# Side-chain substitutions in a minibinder for a DUF2383 domain-containing protein

The site on this DUF2383 domain-containing protein from Hyphomicrobiales is largely helical, with leucines and phenylalanines lying among charged and polar groups. A binder must cover the oily surface without stranding those groups away from water or other partners. The starting design was a 63-residue helical minibinder. Nothing was measured at the bench: all structures and effects on binding were computed.

Target sequence: MGDFIRCLKILHTSLVDTRIGYQQGLKDAGGTGLASLFAERIEIHGQHADAVAAQLKRMGVPTDPRGSFTGTLDRAVMKLSSLFTRLDEKFLPQLIGGEQRLLLHYDKAIEDCSPENADYAVLLGQRDALRQRIAEMKAQAGMSG

Starting binder sequence: SKQRKKLAKIIELYQKVNSKEEAEELIEEIDELIDYYKKSDDSGDFVIFILELMEKRIKEIIK

Predicted complex (target, then binder):
């Protein structure tokens, strides 16, 4: 149970952080061909993060809606705005890598989740959706693995 | 922390990199920090992502 809570907290932070990364990229996604992808990932990761936060709240565990973005990291991101400019298809491998790390957090949370837990099916569904989306992103990037 | 200070230094150097030698040295620093965060139990995924973006852009510059 303690490992499950720890895994959910890591998963929630990763979902929030991934959403924030896509939000930064969307700011300069015009003409990149990826604006629709970024908007969709922002919405889905937000919905999934909200569901995981609700799971944690039912267990009495608070969550930070800012994820890893404390004051220090927030200031570092402001210096890095150029990293997020014109993220076009050449950067799909890096975006896919981020999604794959998120998938690993789902795997760990599900491993430690009791199948009788009401949230188990929710986590499975979110992981299945992520797996499918990663495959679609790989196909768009010309990647077969 | 020491690792946050190292991240801040890497970010500063990235904004100033202007030679192949500087870029190669910076890539080595970036790789070391990625390895640290991959071994951490903390949610370092965003830092890893930023570092991987940095590496991609640096490698494109020095090609």
């Amino acid at each position: 149970m303690g490992d499950f809570i720890r895994c959910l907290k890591i998963l929630h932070t990763s979902l929030v952080d991934t959403r924030i990364g896509y939000q930064q990229g969307l700011k300069d996604a015009g003409g990149t061909g990826l604006a629709s992808l970024f908007a969709e990932r922002i919405e889905i990761h937000g919905q999934h993060a909200d569901a995981v936060a609700a799971q944690l709240k039912r267990m009495g565990v608070p969550t930070d809606p800012r994820g890893s973005f404390t004051g220090t990291l927030d200031r570092a991101v402001m210096k890095l705005s150029s990293l997020f400019t014109r993220l076009d298809e050449k950067f799909l491998p890096q975006l896919i890598g981020g999604e794959q790390r998120l998938l690993l957090h789902y795997d760990k949370a599900i491993e430690d989740c009791s199948p009788e837990n009401a949230d188990y099916a929710v986590l499975l569904g979110q992981r299945d959706a992520l797996r499918q989306r990663i495959a679609e992103m790989k196909a768009q990037a010309g990647m077969s693995g | 922390s020491k690792q946050r200070k190292k991240l801040a230094k890497i970010i500063e150097l990235y904004q100033k990199v202007n030679s192949k030698e500087e870029a190669e040295e910076l890539i080595e620093e970036i790789d070391e920090l990625i390895d640290y965060y991959k071994k951490s139990d903390d949610s370092g995924d965003f830092v890893i992502f930023i570092l991987e973006l940095m590496e991609k852009r640096i490698k494109e510059i020095i090609k």

## 1. Histidine in place of Arg57

Arg57, on the binder's third helix, hydrogen-bonded to the backbone of target Leu83 and Thr85 and lay against Leu83 and Phe91. The histidine variant was predicted to associate far less readily than the starting design. His57 touched and hydrogen-bonded to target Arg86 instead, probably being too short to reach the original backbone partners.

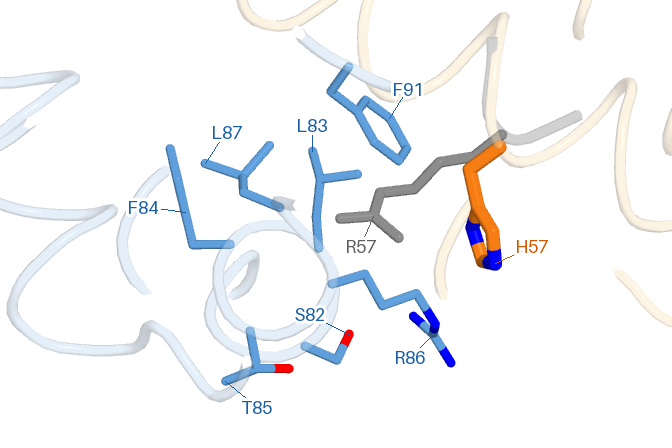
Histidine in place of binder Arg57 near target Leu83, Thr85 and Arg86, with the old side chain gray, the new one orange and target residues blue. The close-ups each come from a single predicted structure, whose polar contacts are dashed; the text counts only contacts that most of the models share.

## 2. Arginine in place of Lys56

Binder Lys56, also on the third helix, rested against target Lys90, Phe91 and Gln94. Introduced into the starting design, arginine loosened predicted binding. It kept those neighbors and added a hydrogen bond to the Lys90 backbone, so the contacts did not explain the loss.

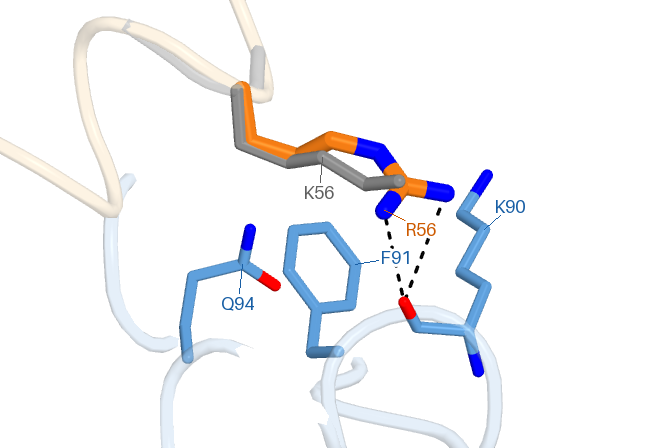
Arginine in place of binder Lys56, beside target Lys90, Phe91 and Gln94.

## 3. Glutamate in place of Asp45

Early in the third helix, binder Asp45 hydrogen-bonded to target Ser14 and His105 and touched Arg101. Glutamate hurt predicted binding badly, and the complex could not be modelled reliably. Since the charge was unchanged, the extra methylene may have pushed the carboxylate out of position.

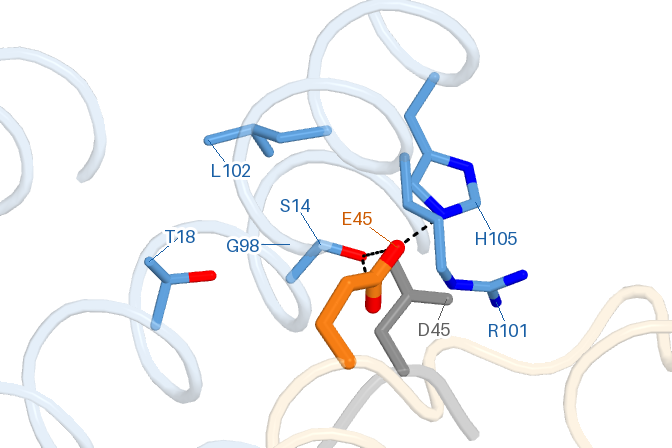
Glutamate in place of binder Asp45, near target Ser14, Arg101 and His105.

## 4. Lysine in place of Leu53

Binder Leu53, midway along the third helix, nestled against target Leu83, Phe91 and Gln94. The computed verdict on lysine was a large loss of binding. No dependable arrangement emerged, plausibly because burying a charge in this mostly hydrophobic patch was costly.

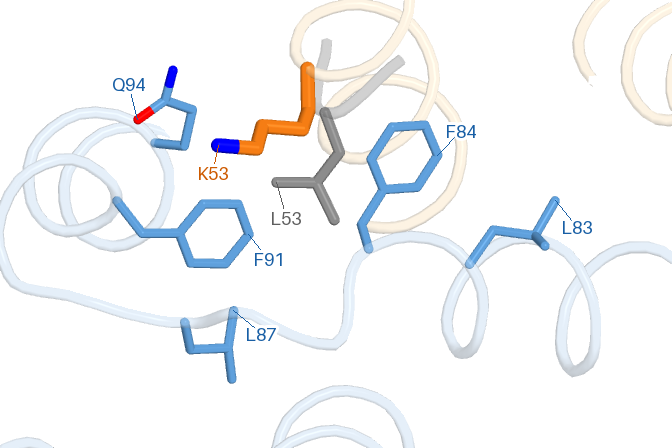
Lysine in place of binder Leu53, near target Leu83, Phe91 and Gln94.

## 5. Glycine in place of Leu7, isoleucine in place of Arg57

Leu7, on the binder's first helix, only grazed target Leu73, while Arg57 bonded to the backbone of target Leu83 and Thr85. For predicted binding, the pair was very harmful, leaving no trustworthy complex. Glycine can weaken a helix and isoleucine cannot make arginine's hydrogen bonds, so either could have been responsible.

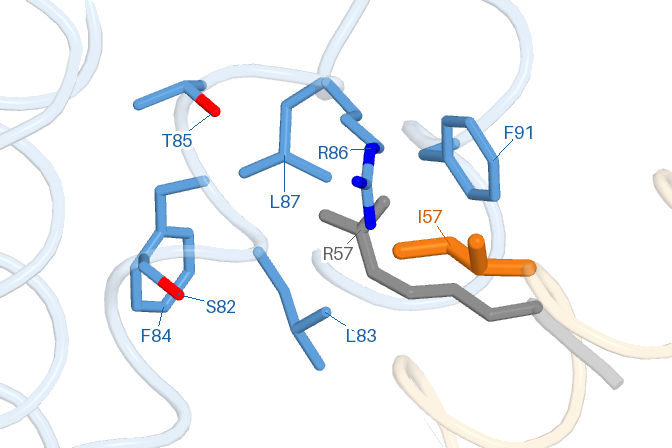
Isoleucine in place of binder Arg57, near target Leu83, Thr85 and Phe91.

## 6. Valine in place of Tyr14, methionine in place of Phe46

Binder Tyr14, on the first helix, touched target Leu83; Phe46, on the third, sat among target Asp17, Phe69, Val77 and Phe84. This variant was flagged for a large predicted affinity loss. Val14 made no lasting contact, Met46 kept only Asp17 and Phe69, and binder Ile50 left target Leu80. Thinner hydrophobic packing was the likely cause, though the two substitutions could not be separated.

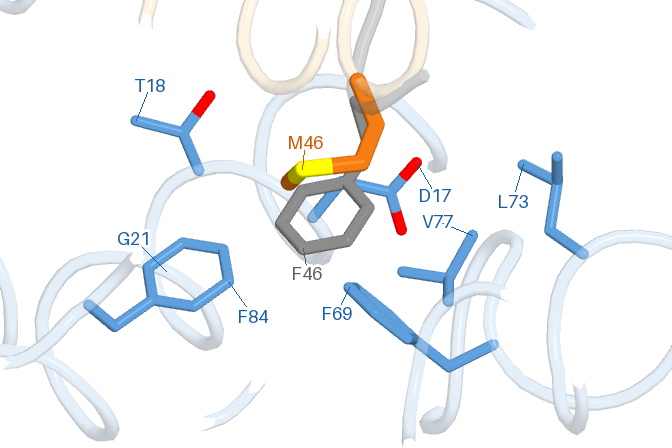
Methionine in place of binder Phe46, near target Asp17, Phe69, Val77 and Phe84.

## 7. Tyrosine in place of Asp45

Binder Asp45 held hydrogen bonds to target Ser14 and His105, next to Arg101. The tyrosine variant was predicted to associate far less readily than the starting design and gave no credible bound structure. Together with the glutamate result, this suggested a polar niche with little spare room.

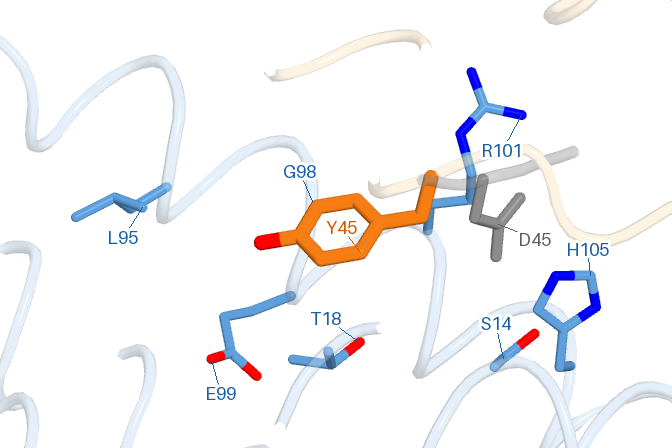
Tyrosine in place of binder Asp45, near target Ser14, Arg101 and His105.

## 8. Alanine in place of Ile50, methionine in place of Ile61

On the binder's third helix, Ile50 pressed against target Leu80 and Leu83, while Ile61 had no regular partner. Introduced together, the substitutions tightened predicted binding, and this became the best design so far.

Ala50 just brushed Leu83, and Met61 stayed clear of the target. Binder Tyr14 and Gln15 gained target Leu80 and Phe46 reached Gly21, although Asp45 packed less against His105. A smaller residue at 50 may have let the helices settle differently, but neither substitution was tested alone.

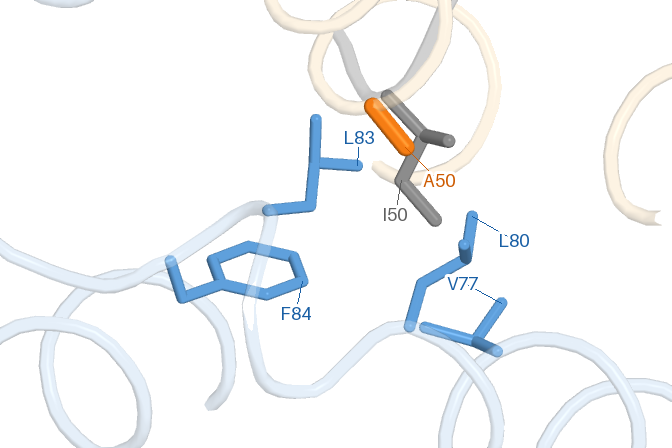
Alanine in place of binder Ile50, near target Leu80, Leu83 and Phe84.

## 9. Tyrosine in place of Phe46

Binder Phe46 now touched target Asp17, Gly21, Phe69, Val77 and Phe84. Tyrosine helped predicted binding and was carried forward with Ala50 and Met61 as the best design so far.

Tyr46 kept those neighbors, added Leu80 and hydrogen-bonded to target Gln24. Its hydroxyl probably found a polar partner at the pocket's rim while the ring preserved the packing. Elsewhere, binder Leu7 gained target Ala76 and Leu80, while Tyr14 and Gln15 left Leu80 and Phe49 left Gln94.

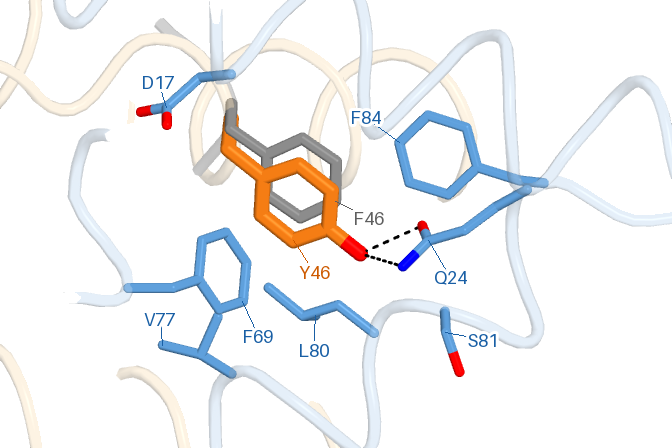
Tyrosine in place of binder Phe46, among target Asp17, Gln24, Phe69, Val77 and Phe84.

## 10. Lysine in place of Arg57, glutamine in place of Lys63

Binder Arg57 still bonded to the backbone of target Leu83 and Thr85; the terminal Lys63 had no steady partner. The predicted effect on binding was essentially nil, and the pair was not kept. Lys57 reproduced arginine's contacts, which likely explained the tolerance, and Gln63 remained unengaged. Binder Glu60 gained a salt bridge to target Lys90, while Leu53 lost Phe91.

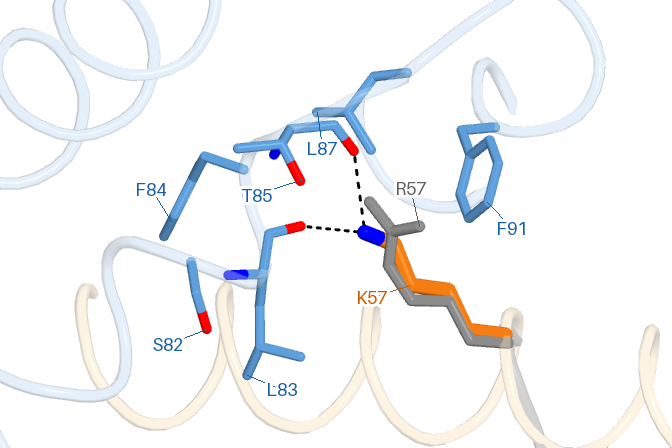
Lysine in place of binder Arg57, beside target Leu83, Thr85 and Phe91.

## 11. Isoleucine in place of Leu53

In the best design so far, binder Leu53 touched target Leu83, Phe84, Leu87, Phe91 and Gln94. For predicted binding, isoleucine was inconsequential, and leucine stayed. Ile53 lost only Gln94. Set beside the lysine result, this suggested that hydrophobic character mattered more than exact branching.

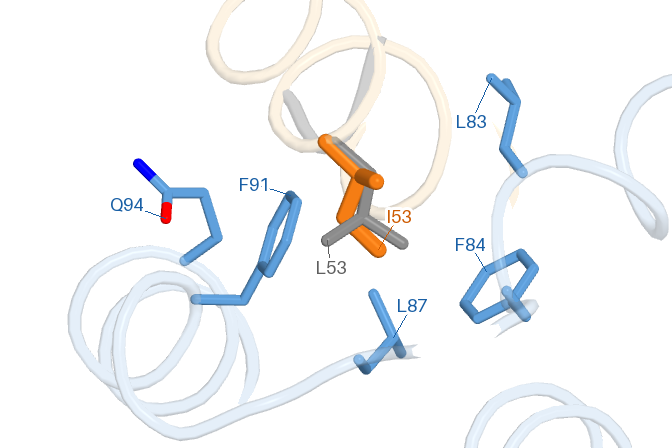
Isoleucine in place of binder Leu53, among target Leu83, Phe84, Leu87 and Phe91.

## 12. Lysine in place of Arg57

Binder Arg57, bonded to the backbone of target Leu83 and Thr85, was this time changed alone. Lysine registered as roughly neutral for predicted affinity and was not adopted. It kept the hydrogen bonds and the packing against Leu83 and Phe91. A long, flexible, positively charged donor apparently sufficed where histidine had not.

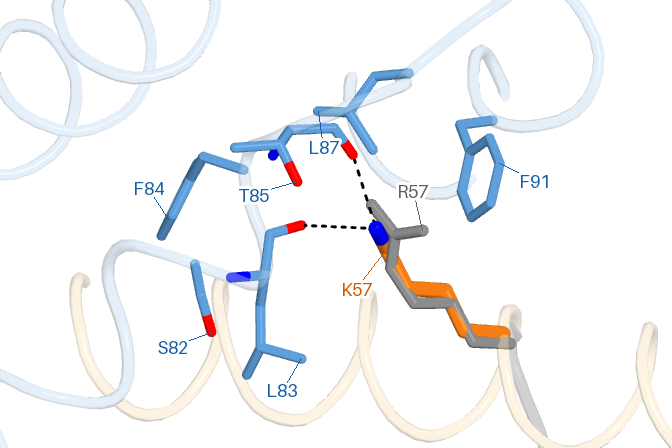
Lysine as the sole substitution, in place of binder Arg57, beside target Leu83, Thr85 and Phe91.

## 13. Asparagine in place of Asp45, leucine in place of Arg57

Binder Asp45 hydrogen-bonded to target Ser14 and His105, and Arg57 to the backbone of Leu83 and Thr85. The variant was predicted to associate far less readily than the best design so far, with no reliable placement on the target. Both polar anchors had been altered, so this did not show whether asparagine alone was tolerable.

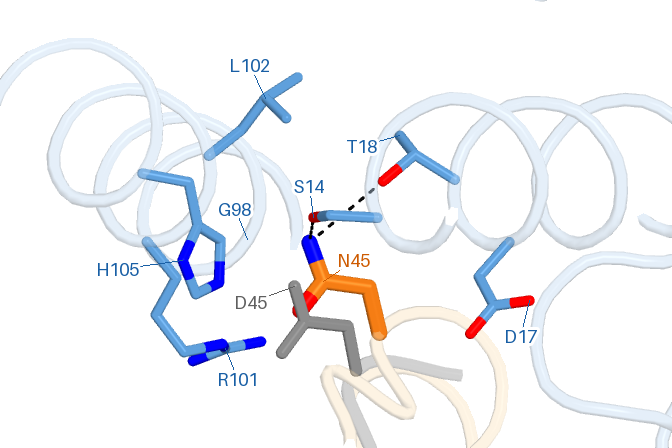
Asparagine in place of binder Asp45, near target Ser14, Arg101 and His105.

## 14. Methionine in place of Tyr46

Binder Tyr46 filled the pocket around target Phe69, Val77 and Phe84 and hydrogen-bonded to Gln24. Introduced into the best design so far, methionine loosened predicted binding. Met46 retained only Asp17, Phe69 and Phe84, and binder Leu7 and Val47 left target Leu80. New contacts elsewhere, including a hydrogen bond from binder Gln15 to the target Lys79 backbone, apparently could not replace the ring and its hydroxyl.

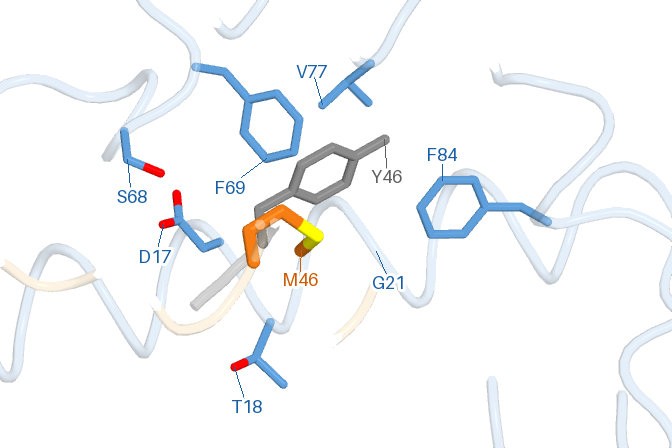
Methionine in place of binder Tyr46, near target Asp17, Phe69 and Phe84.

## 15. Asparagine in place of Leu7, leucine in place of Lys56

Binder Leu7 lay against target Ala76, Val77 and Leu80, and Lys56 against Lys90, Phe91 and Gln94. The pair hurt predicted binding severely, and no convincing complex formed. A polar residue facing a hydrophobic patch, or the loss of a charge at the interface edge, could each have contributed.

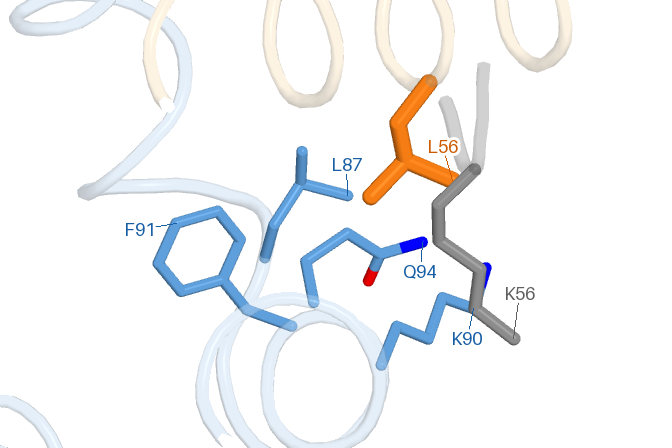
Leucine in place of binder Lys56, near target Lys90, Phe91 and Gln94.

## 16. Valine in place of Ser43

Ser43, in the loop before the binder's third helix, touched target Thr13. The computed verdict on valine was little change in binding, so serine remained. Val43 had no steady partner. The backbone of binder Asp45 and Tyr46 gained hydrogen bonds to target Asp17, while Leu7 and Tyr46 lost Leu80; these shifts may have offset each other.

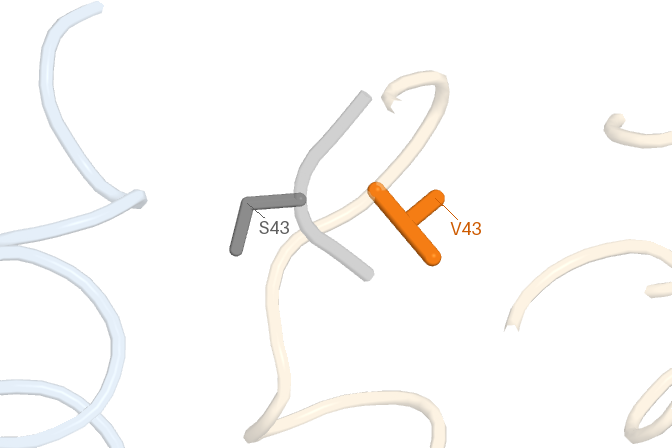
Valine in place of binder Ser43, with the old binder overlaid on the new pose and no target residue near enough to draw.

## 17. Serine in place of Asp41, leucine in place of Arg57

Binder Asp41, in the same loop, formed a salt bridge with target Arg6, while Arg57 bonded to the backbone of Leu83 and Thr85. For predicted binding, the pair was very harmful, and the bound geometry was left uncertain. Every variant with a purely hydrophobic residue at 57 had fared badly, but each carried a second substitution, and here the missing salt bridge may also have mattered.

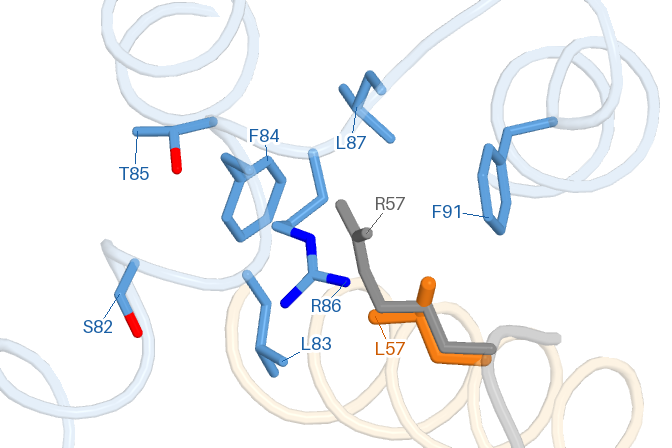
Leucine in place of binder Arg57, near target Leu83, Thr85 and Phe91.

## 18. Glutamine in place of Glu22

Glu22, on the binder's second helix, made no lasting contact with the target. Glutamine registered as about neutral for predicted affinity and was not kept. Gln22 also stayed outside the interface, which probably explained why the charge mattered little.

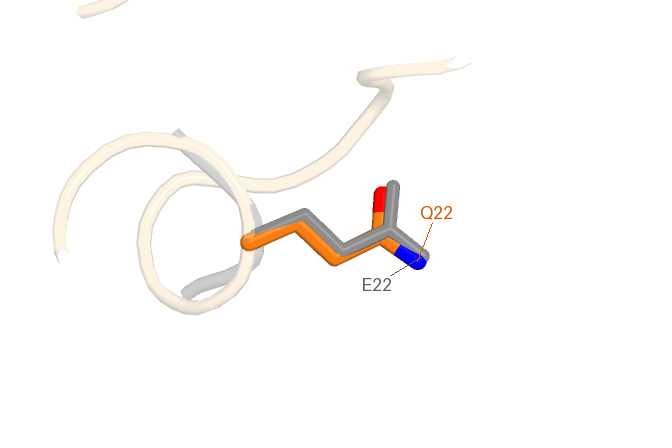
Glutamine in place of binder Glu22, with no target residue near enough to draw.

## The final design

Variant 9 was the best overall, carrying Tyr46, Ala50 and Met61. It was predicted to bind far better than the starting design, with a confidently modelled interface.

Final binder sequence: SKQRKKLAKIIELYQKVNSKEEAEELIEEIDELIDYYKKSDDSGDYVIFALELMEKRIKEMIK

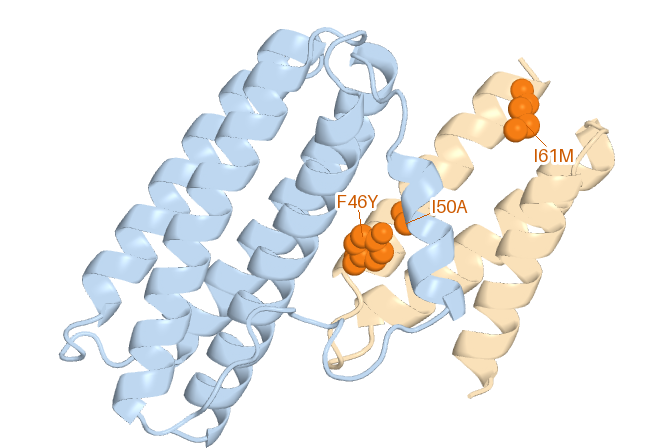
The whole final complex, with the target pale blue, the binder pale orange and side chains that differ from the start as orange spheres.

## What this target wants from a binder

The predictions favored a hydrophobic face on the binder's third helix, with a polar anchor at each end. Position 46 preferred an aromatic ring against target Phe69, Val77 and Phe84, best of all tyrosine, which reached Gln24. Position 53 accepted leucine or isoleucine against target Leu83 and Phe91. Alanine suited position 50, although its benefit was seen only together with Met61. From the first helix, binder Leu7, Ile11 and Tyr14 extended the cover over target Ala76, Leu80 and Leu83.

For the anchors, the predictions favored aspartate at 45, bonded to target Ser14 and His105, and arginine or lysine at 57, reaching the backbone of target Leu83 and Thr85. Lysine was preferred to arginine at 56. Salt bridges from binder Arg4, Asp41 and Glu52 to target Asp74, Arg6 and Arg101, respectively, lined the edges, though none was tested alone.

The predictions argued against larger residues at 45, methionine at 46, lysine at 53 and histidine at 57. Hydrophobic residues at 57, and glycine or asparagine at 7, were also suspect, on the weaker evidence of paired substitutions.